Mutating a nanobody against the toxin ParE1

The target was the toxin ParE1 from Caulobacter: MKPYRLSRRAKADLDDIWTYSEQRWGVEQAADYARELQATIEMIAEHPGMGQPDENLRAGYRRCASGSHVVFYRVGVRVEIIRVLHQSMNARAHLG

The starting nanobody, numbered sequentially along its chain, was: QVQLVESGGGLVQPGGSLRLSCAASGFTIRDAAMGWYRQAPGKQRELVARFYVQRLTYYADSVKGRFTISGDNAKNTVYLQMNSLKPEDTAVYYCNAKLLKLLSTEPGEQYWGQGTQVTVSS

The predicted pose of the binder on its target:
Amino acid sequence: MKPYRLSRRAKADLDDIWTYSEQRWGVEQAADYARELQATIEMIAEHPGMGQPDENLRAGYRRCASGSHVVFYRVGVRVEIIRVLHQSMNARAHLG
Amino acid sequence: QVQLVESGGGLVQPGGSLRLSCAASGFTIRDAAMGWYRQAPGKQRELVARFYVQRLTYYADSVKGRFTISGDNAKNTVYLQMNSLKPEDTAVYYCNAKLLKLLSTEPGEQYWGQGTQVTVSS
């Protein structure tokens, strides 16, 4: 049984983060960054209430920071990871 | 072979302190979310603290401010510092490791130690 679900866009976000990080900093540092992201997602799945509510963005959404990115998620039967966006990005524009 | 070996349990008076250790072998603790669970007689096992990576940690409400989880990558060992102990903390304490699978929704492997008894009693 999977502890959480990734949306199609969230999968693409993670792939893009990996590709950018590897090209920019190399594989070892990309792996360290990915480890921090994965750990954050695992924490969210285990403790969905630890993130911040984001009702103004969309009802039922929550967010949690990881490094320079923000993990956006909602809680249903299982946690669903909606997007993983760089902290400088306009979340409303990228959820729409 | 993955092994988790706990130590540091014992009998202590209320208000006292103990430090539990969990020595890991067969994997590097930096690649896992390390945790401590406890189980009192007749109760379900409960998560006490988890160290996901670096300073990303979780504590059960009943132990916040009293317990601290930490890791020593050089010794491949995770610790639980337990201060201001109460009779309610009496339990067998288990070390747990959840291996992280990078950028994957598939569950990582989970491993458990044998447990170490903590008894808080006058």
């Amino acid at each position: 049984m999977k502890p959480y679900r990734l949306s199609r866009r969230a999968k693409a976000d993670l792939d893009d983060i990996w590709t950018y990080s590897e090209q920019r900093w190399g594989v070892e540092q990309a792996a360290d960054y990915a480890r921090e992201l994965q750990a954050t997602i695992e924490m969210i799945a285990e403790h969905p209430g630890m993130g911040q509510p984001d009702e103004n963005l969309r009802a039922g959404y929550r967010r949690c920071a990881s490094g320079s990115h923000v993990v956006f998620y909602r809680v249903g039967v299982r946690v669903e990871i909606i997007r993983v966006l760089h902290q400088s990005m306009n979340a409303r524009a990228h959820l729409g | 072979q993955v092994q988790l070996v706990e130590s540091g349990g014992g009998l202590v008076q209320p208000g006292g302190s103990l430090r539990l250790s969990c020595a890991a072998s067969g994997f590097t603790i930096r690649d896992a979310a390390m945790g401590w669970y406890r189980q009192a007689p007749g109760k379900q096992r409960e998560l006490v603290a988890r160290f996901y990576v670096q300073r990303l940690t979780y504590y059960a409400d009943s132990v916040k401010g009293r317990f601290t989880i930490s890791g020593d990558n050089a010794k491949n060992t995770v610790y639980l510092q337990m201060n201001s102990l109460k009779p309610e903390d009496t339990a067998v304490y288990y070390c747990n490791a959840k291996l992280l699978k990078l950028l994957s929704t598939e569950p990582g492997e989970q491993y458990w130690g044998q447990g170490t008894q903590v008894t808080v009693s006058s």

All structures and binding outcomes here came from computation, and none was measured.

The first design carried L56E in the nanobody's CDR2, where Leu56 had rested against the target's Thr40 and Met43. It ranked far worse than the starting sequence. The model could not place the mutant on the target with confidence, so there were no new contacts to read. A short, negatively charged side chain probably suited this largely nonpolar spot poorly, especially with the target's acidic Glu36 nearby. Leu56 stayed.

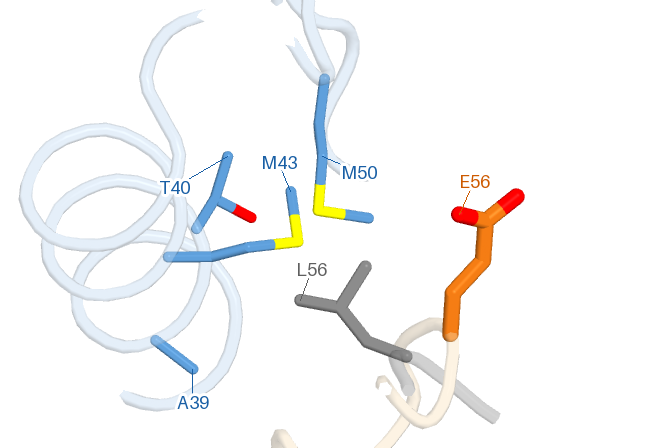
L56E, with the old side chain in gray, the new one in orange, and target residues including Thr40 and Met43 in blue. Throughout, dashed lines are the polar contacts of just the one model drawn; the text follows the consensus of the predictions, so the two can differ.

In CDR1, R30S replaced an arginine that formed a salt bridge with the target's Asp32 while lying close to the like-charged target Arg35. The calculation disfavored it, and the starting sequence remained the running best. Ser30 only grazed Arg35, the salt bridge was gone, and the nanobody's Tyr52 lost its hydrogen bond to target His47. Serine may have been too short to maintain useful contact with this helix.

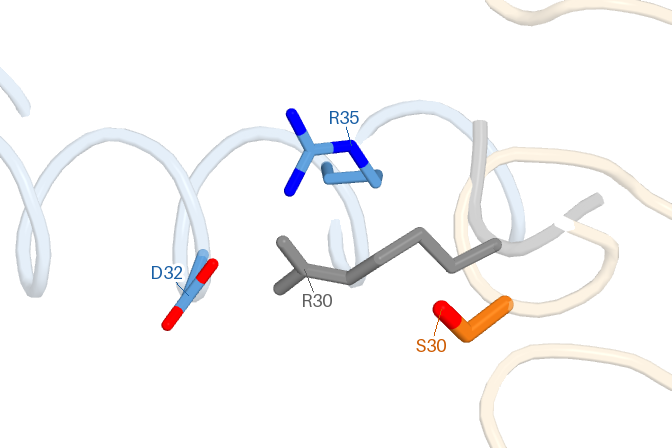
R30S beside target Asp32 and Arg35.

V53S changed a CDR2 valine that lay against Glu36 and Ala39 of the target. This design outperformed the start in silico and became the running best. Ser53 donated a hydrogen bond to Glu36, and a small hydroxyl was plausibly a better neighbor for that carboxylate than valine's methyl groups. Elsewhere, some contacts loosened, while the nanobody's Arg30 settled against target Arg35 and its Leu100 against target Glu42.

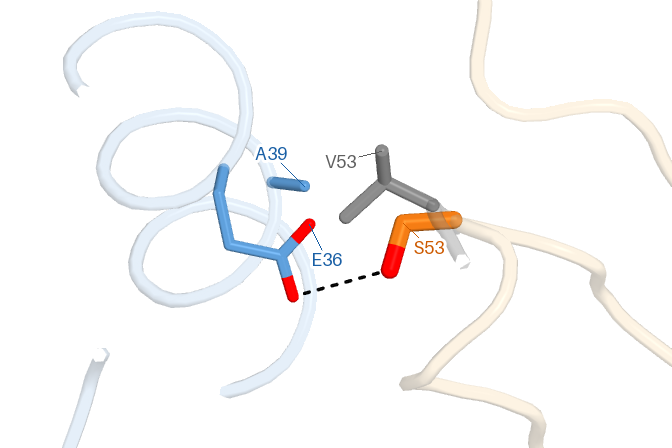
V53S with target Glu36 and Ala39.

With Ser53 in place, the next design introduced L103F in CDR3. Leu103 had touched the target's Leu14 and Ala34, and its backbone had hydrogen-bonded to target Gln38. The mutant ranked better and was carried forward. Phe103 kept those interactions and also reached target Leu37, while the neighboring nanobody Leu102 gained contact with Gln38. The larger ring seemed to fill this hydrophobic patch between target helices more completely.

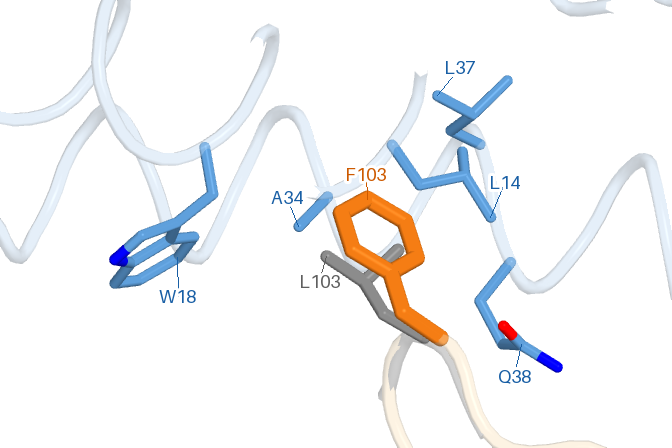
L103F among target Leu14, Trp18, Ala34, Leu37 and Gln38.

L56K was tried on the V53S/L103F background, in which Leu56 contacted target Ala39, Thr40 and Met43. The ranking was essentially unchanged, and leucine was retained. Lys56 still lay along Thr40 and Met43, and it added a salt bridge to target Glu36 and a hydrogen bond to the backbone of target Ala65. Unlike glutamate, lysine could apparently stand in for leucine, offering a long aliphatic stem and a charge that matched the surroundings. The cost of stripping water from that charge may have cancelled the new bonds.

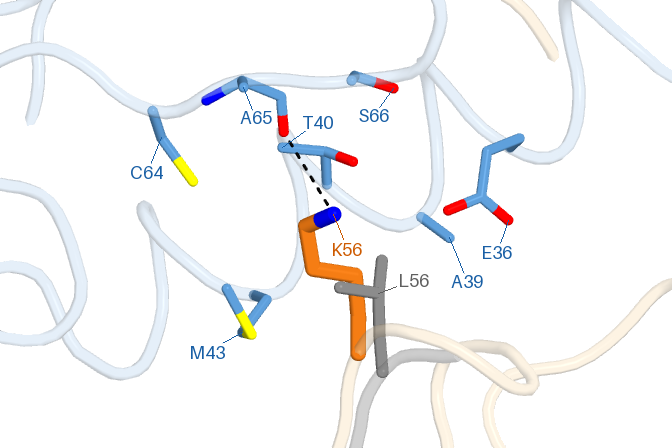
L56K with target Glu36, Thr40, Met43 and Ala65.

Y58T exchanged a CDR2 tyrosine that leaned on the target's His47 and Met50. By the model, the design was about as likely to bind as the running best, so Tyr58 was kept. Thr58 held both contacts, touched target Met43 and hydrogen-bonded to His47. An aromatic ring thus appeared unnecessary here, with threonine's methyl and hydroxyl providing a comparable fit.

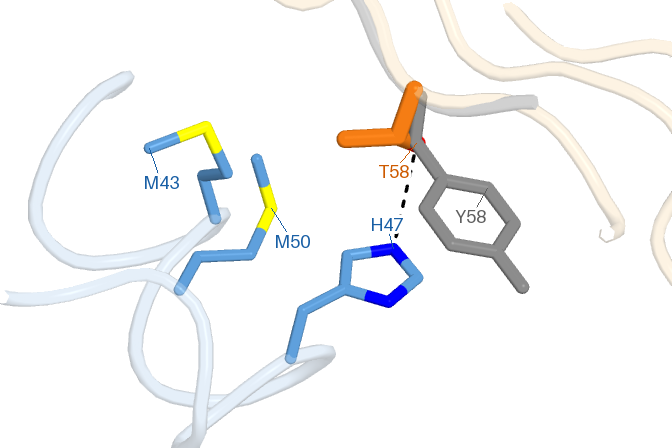
Y58T near target Met43, His47 and Met50.

Then came F103M, at the phenylalanine that contacted target Leu14, Ala34 and Leu37 and made a backbone hydrogen bond to target Gln38. It underperformed in silico and was dropped. Met103 lay against target Leu14 and Asp15 but gave up the other interactions, and the nanobody's Lys98 lost its salt bridge to target Glu46. Hydrophobicity alone did not seem sufficient, and the flexible methionine probably anchored the loop less well than a rigid ring.

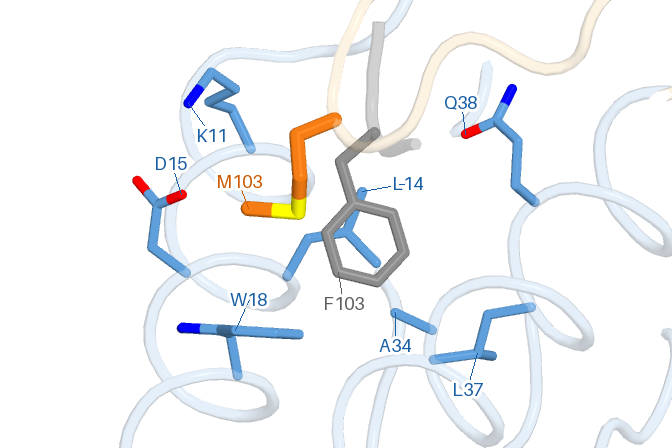
F103M with target Leu14, Asp15, Ala34, Leu37 and Gln38.

L100R altered a CDR3 leucine that sat against the target's Gln38 and Glu42. The calculation favored this design, making V53S/L100R/L103F the running best. Arg100 preserved both contacts, added one with target Ala39 and formed a salt bridge with Glu42. Its stem could likely do the leucine's packing while its positive tip paired with a carboxylate that leucine could only lie beside.

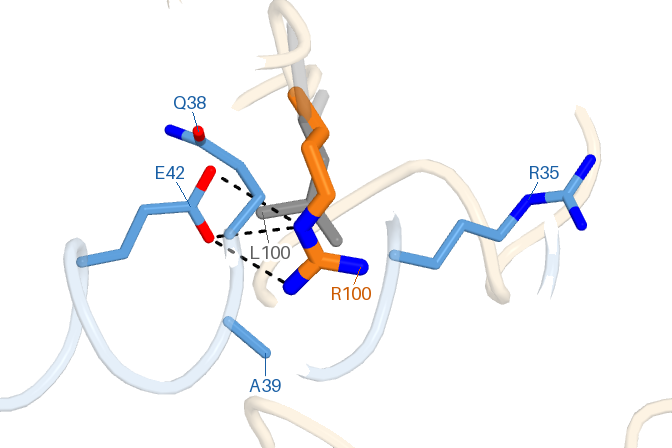
L100R alongside target Gln38, Ala39 and Glu42.

The following design made S104T in CDR3, where Ser104 hydrogen-bonded through its backbone to Tyr4, near the target's N-terminus. It ranked level with the running best and was not adopted. Thr104 made the same bond, and the nanobody's Thr105 picked up a contact with target Lys2. Because the bond came from the main chain, an extra methyl group presumably had little to affect.

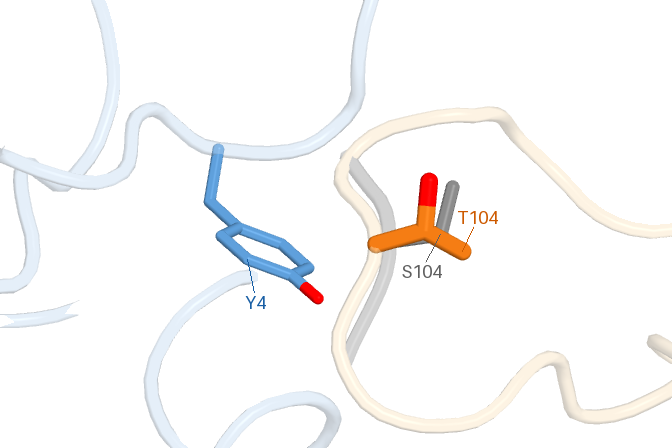
S104T next to target Tyr4.

S53R replaced the nanobody serine that hydrogen-bonded to target Glu36. The mutant was far less likely to bind, by the model, and Ser53 stayed. No reliable arrangement of the complex emerged, which left the cause uncertain. Arginine might have been expected to pair with Glu36, but it may have been too bulky for a site that had accommodated valine and serine, and it could also have been repelled by target Arg35.

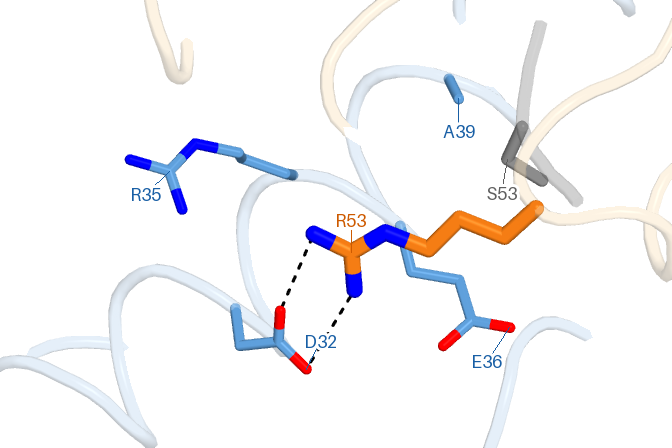
S53R with target Asp32, Arg35, Glu36 and Ala39.

R30Y was made at the nanobody's Arg30, which by now lay against target Arg35 despite their shared charge and no longer paired with target Asp32. The calculation neither favored nor disfavored it, and arginine remained. Tyr30 also rested on Arg35, without the repulsion. Taken with the serine result, this suggested that a side chain large enough to reach the helix mattered more here than a positive charge.

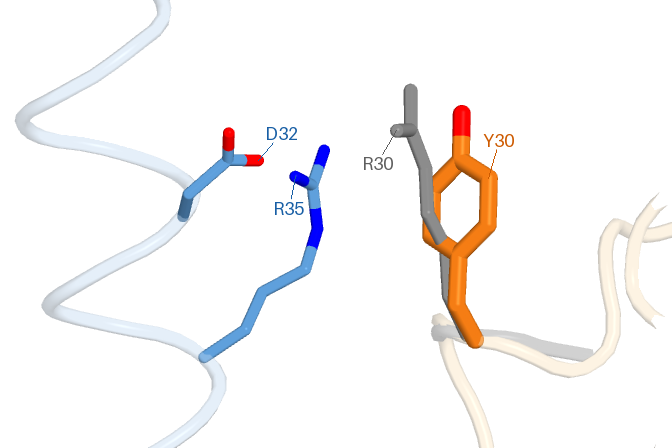
R30Y beside target Asp32 and Arg35.

S104R put a long, basic side chain in place of the nanobody serine whose backbone bonded to target Tyr4. The design performed much like the running best in silico and was set aside. Arg104 retained the backbone bond. The nanobody's Glu106 lost its salt bridge to target Lys2 with no evident penalty, hinting that this ion pair was not essential by itself.

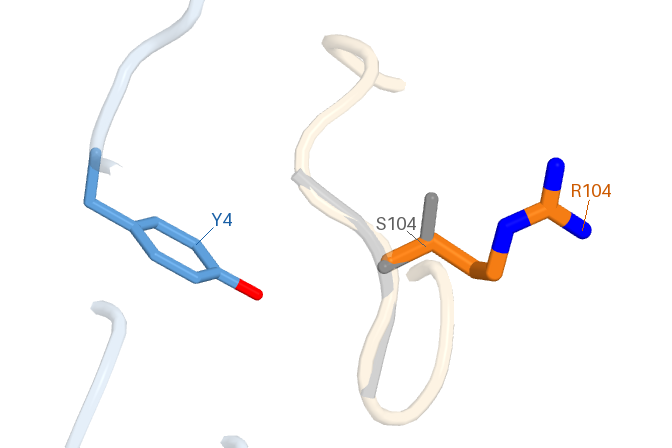
S104R next to target Tyr4.

E106G removed the side chain of the CDR3 glutamate that paired with target Lys2 in the running best. It ranked worse, so Glu106 was kept. Gly106 made only glancing contact with target Pro3, and the nanobody's Pro107 came away from that same residue, although its Arg55 gained contact with target Glu36. Since the salt bridge had disappeared harmlessly with S104R, the decline may also have reflected the lost proline contact and a loop made more flexible by glycine.

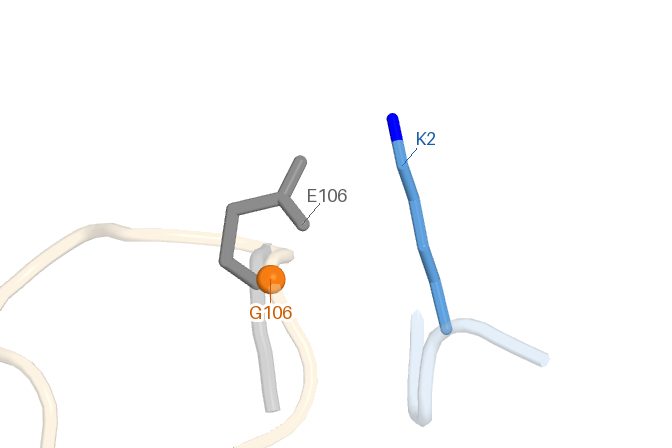
E106G near target Lys2.

With S104D, an acidic residue took the place of the nanobody's Ser104, the backbone partner of target Tyr4. The ranking again held steady, and serine stayed. Asp104 preserved the bond, and the nanobody's Arg55 moved against target Glu36. Threonine, arginine and aspartate had all been tolerated, as would be expected of a position that worked through its main chain.

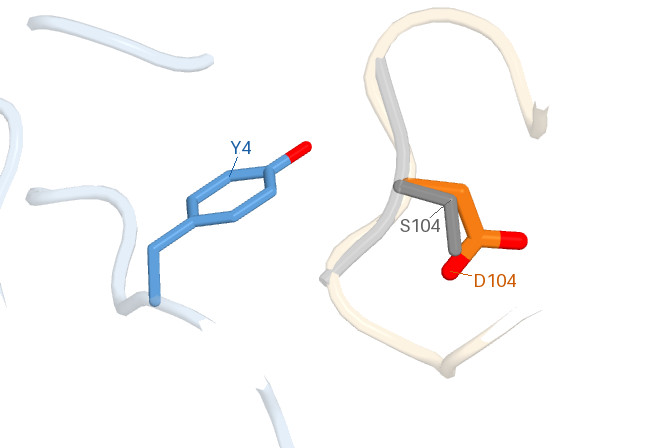
S104D next to target Tyr4.

D31Y changed the CDR1 aspartate that formed a salt bridge with the target's Arg35. This design was disfavored by the calculation and went no further. Tyr31 lay against Arg35, but the charge pairing was lost, as was the contact between the nanobody's Arg30 and Arg35. A ring had been acceptable at position 30, whereas position 31 appeared to need the negative charge that complemented the target arginine.

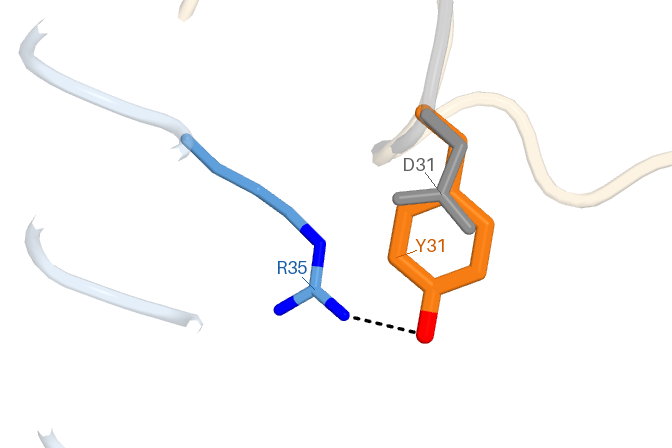
D31Y facing target Arg35.

R55S shortened a CDR2 arginine that only brushed target Glu36. The model judged it no more or less likely to bind, and the running best stood. Ser55 formed a hydrogen bond with Glu36. That carboxylate already had a partner in the nanobody's Ser53, and a further bond at the rim of the interface may have been worth little in competition with water.

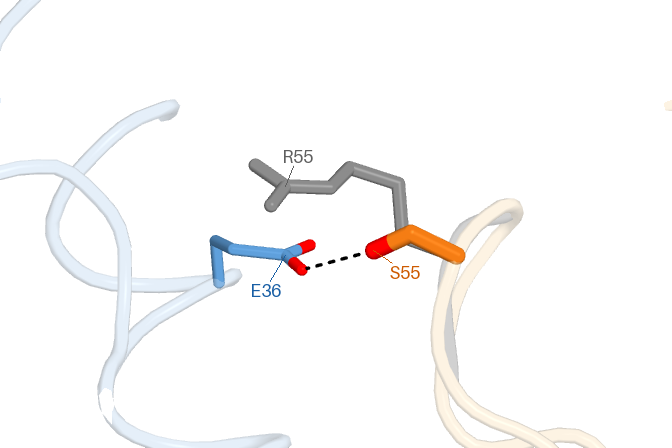
R55S near target Glu36.

S53D substituted aspartate for the nanobody serine that donated a hydrogen bond to target Glu36. It underperformed the running best by a wide margin in silico and was discarded. Asp53 brought its negative charge close to that of Glu36, so repulsion probably replaced a favorable bond. With arginine also poorly tolerated, the position seemed to call for something small and uncharged.

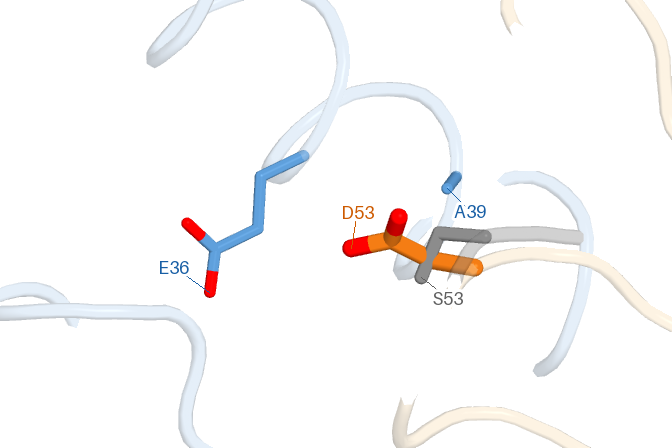
S53D with target Glu36 and Ala39.

F103L restored the nanobody's original leucine where Phe103 had contacted target Leu14, Ala34 and Leu37 and bonded through its backbone to target Gln38. The reversion ranked worse, and phenylalanine was retained. Leu103 made only faint contact with Gln38, and the nanobody's Leu102 also lost its hold on that residue. This supported the inference that the ring helped seat this stretch of CDR3, even with Arg100 present.

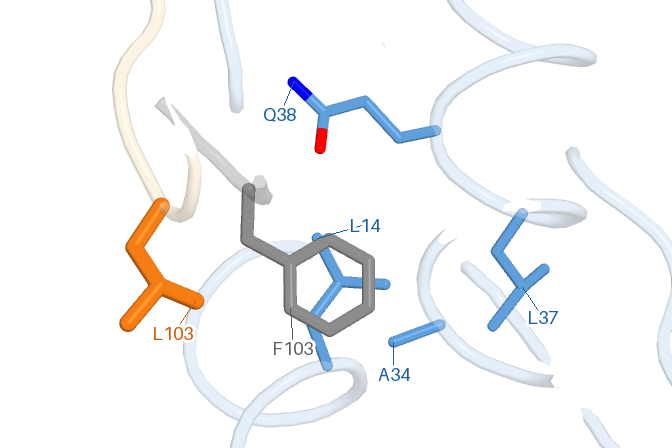
F103L among target Leu14, Ala34, Leu37 and Gln38.

The best design overall was V53S/L100R/L103F, which ranked far better than the starting nanobody and had a confidently predicted interface.

Its sequence was: QVQLVESGGGLVQPGGSLRLSCAASGFTIRDAAMGWYRQAPGKQRELVARFYSQRLTYYADSVKGRFTISGDNAKNTVYLQMNSLKPEDTAVYYCNAKLRKLFSTEPGEQYWGQGTQVTVSS

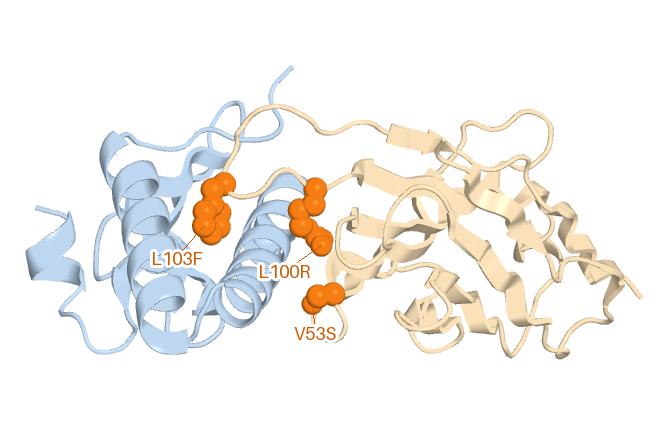
The final complex, with the target in pale blue, the nanobody in pale orange and the side chains changed by V53S/L100R/L103F as orange spheres.

The predictions favored a binder that matched the charges along the target helix running from Asp32 to Glu46 and filled the hydrophobic patch beside it. On the nanobody, that meant an aromatic ring at 103 for target Leu14, Ala34 and Leu37, arginine at 100 for target Glu42, a small neutral hydrogen-bond donor at 53 for target Glu36, and an acid at 31 for target Arg35. Position 56 suited leucine or lysine over target Thr40 and Met43, position 30 suited a large side chain, and glutamate was preferred to glycine at 106.

The nanobody's Arg50, Tyr52 and Lys98 engaged target Glu46 in the final model, and its Leu102 and Thr105 lay against the target's helix and N-terminal segment, respectively, though none of these was mutated. Its backbone also bonded to target Gln38 from positions 101 and 103, and to target Tyr4 from 104. Positions 55, 58 and 104 accepted the substitutions tried, but extra contacts there brought no predicted gain. The calculation argued against a smaller or more flexible residue at 103, serine at 30 and tyrosine at 31, and most strongly against an acid at 53 or 56 or a bulky arginine at 53.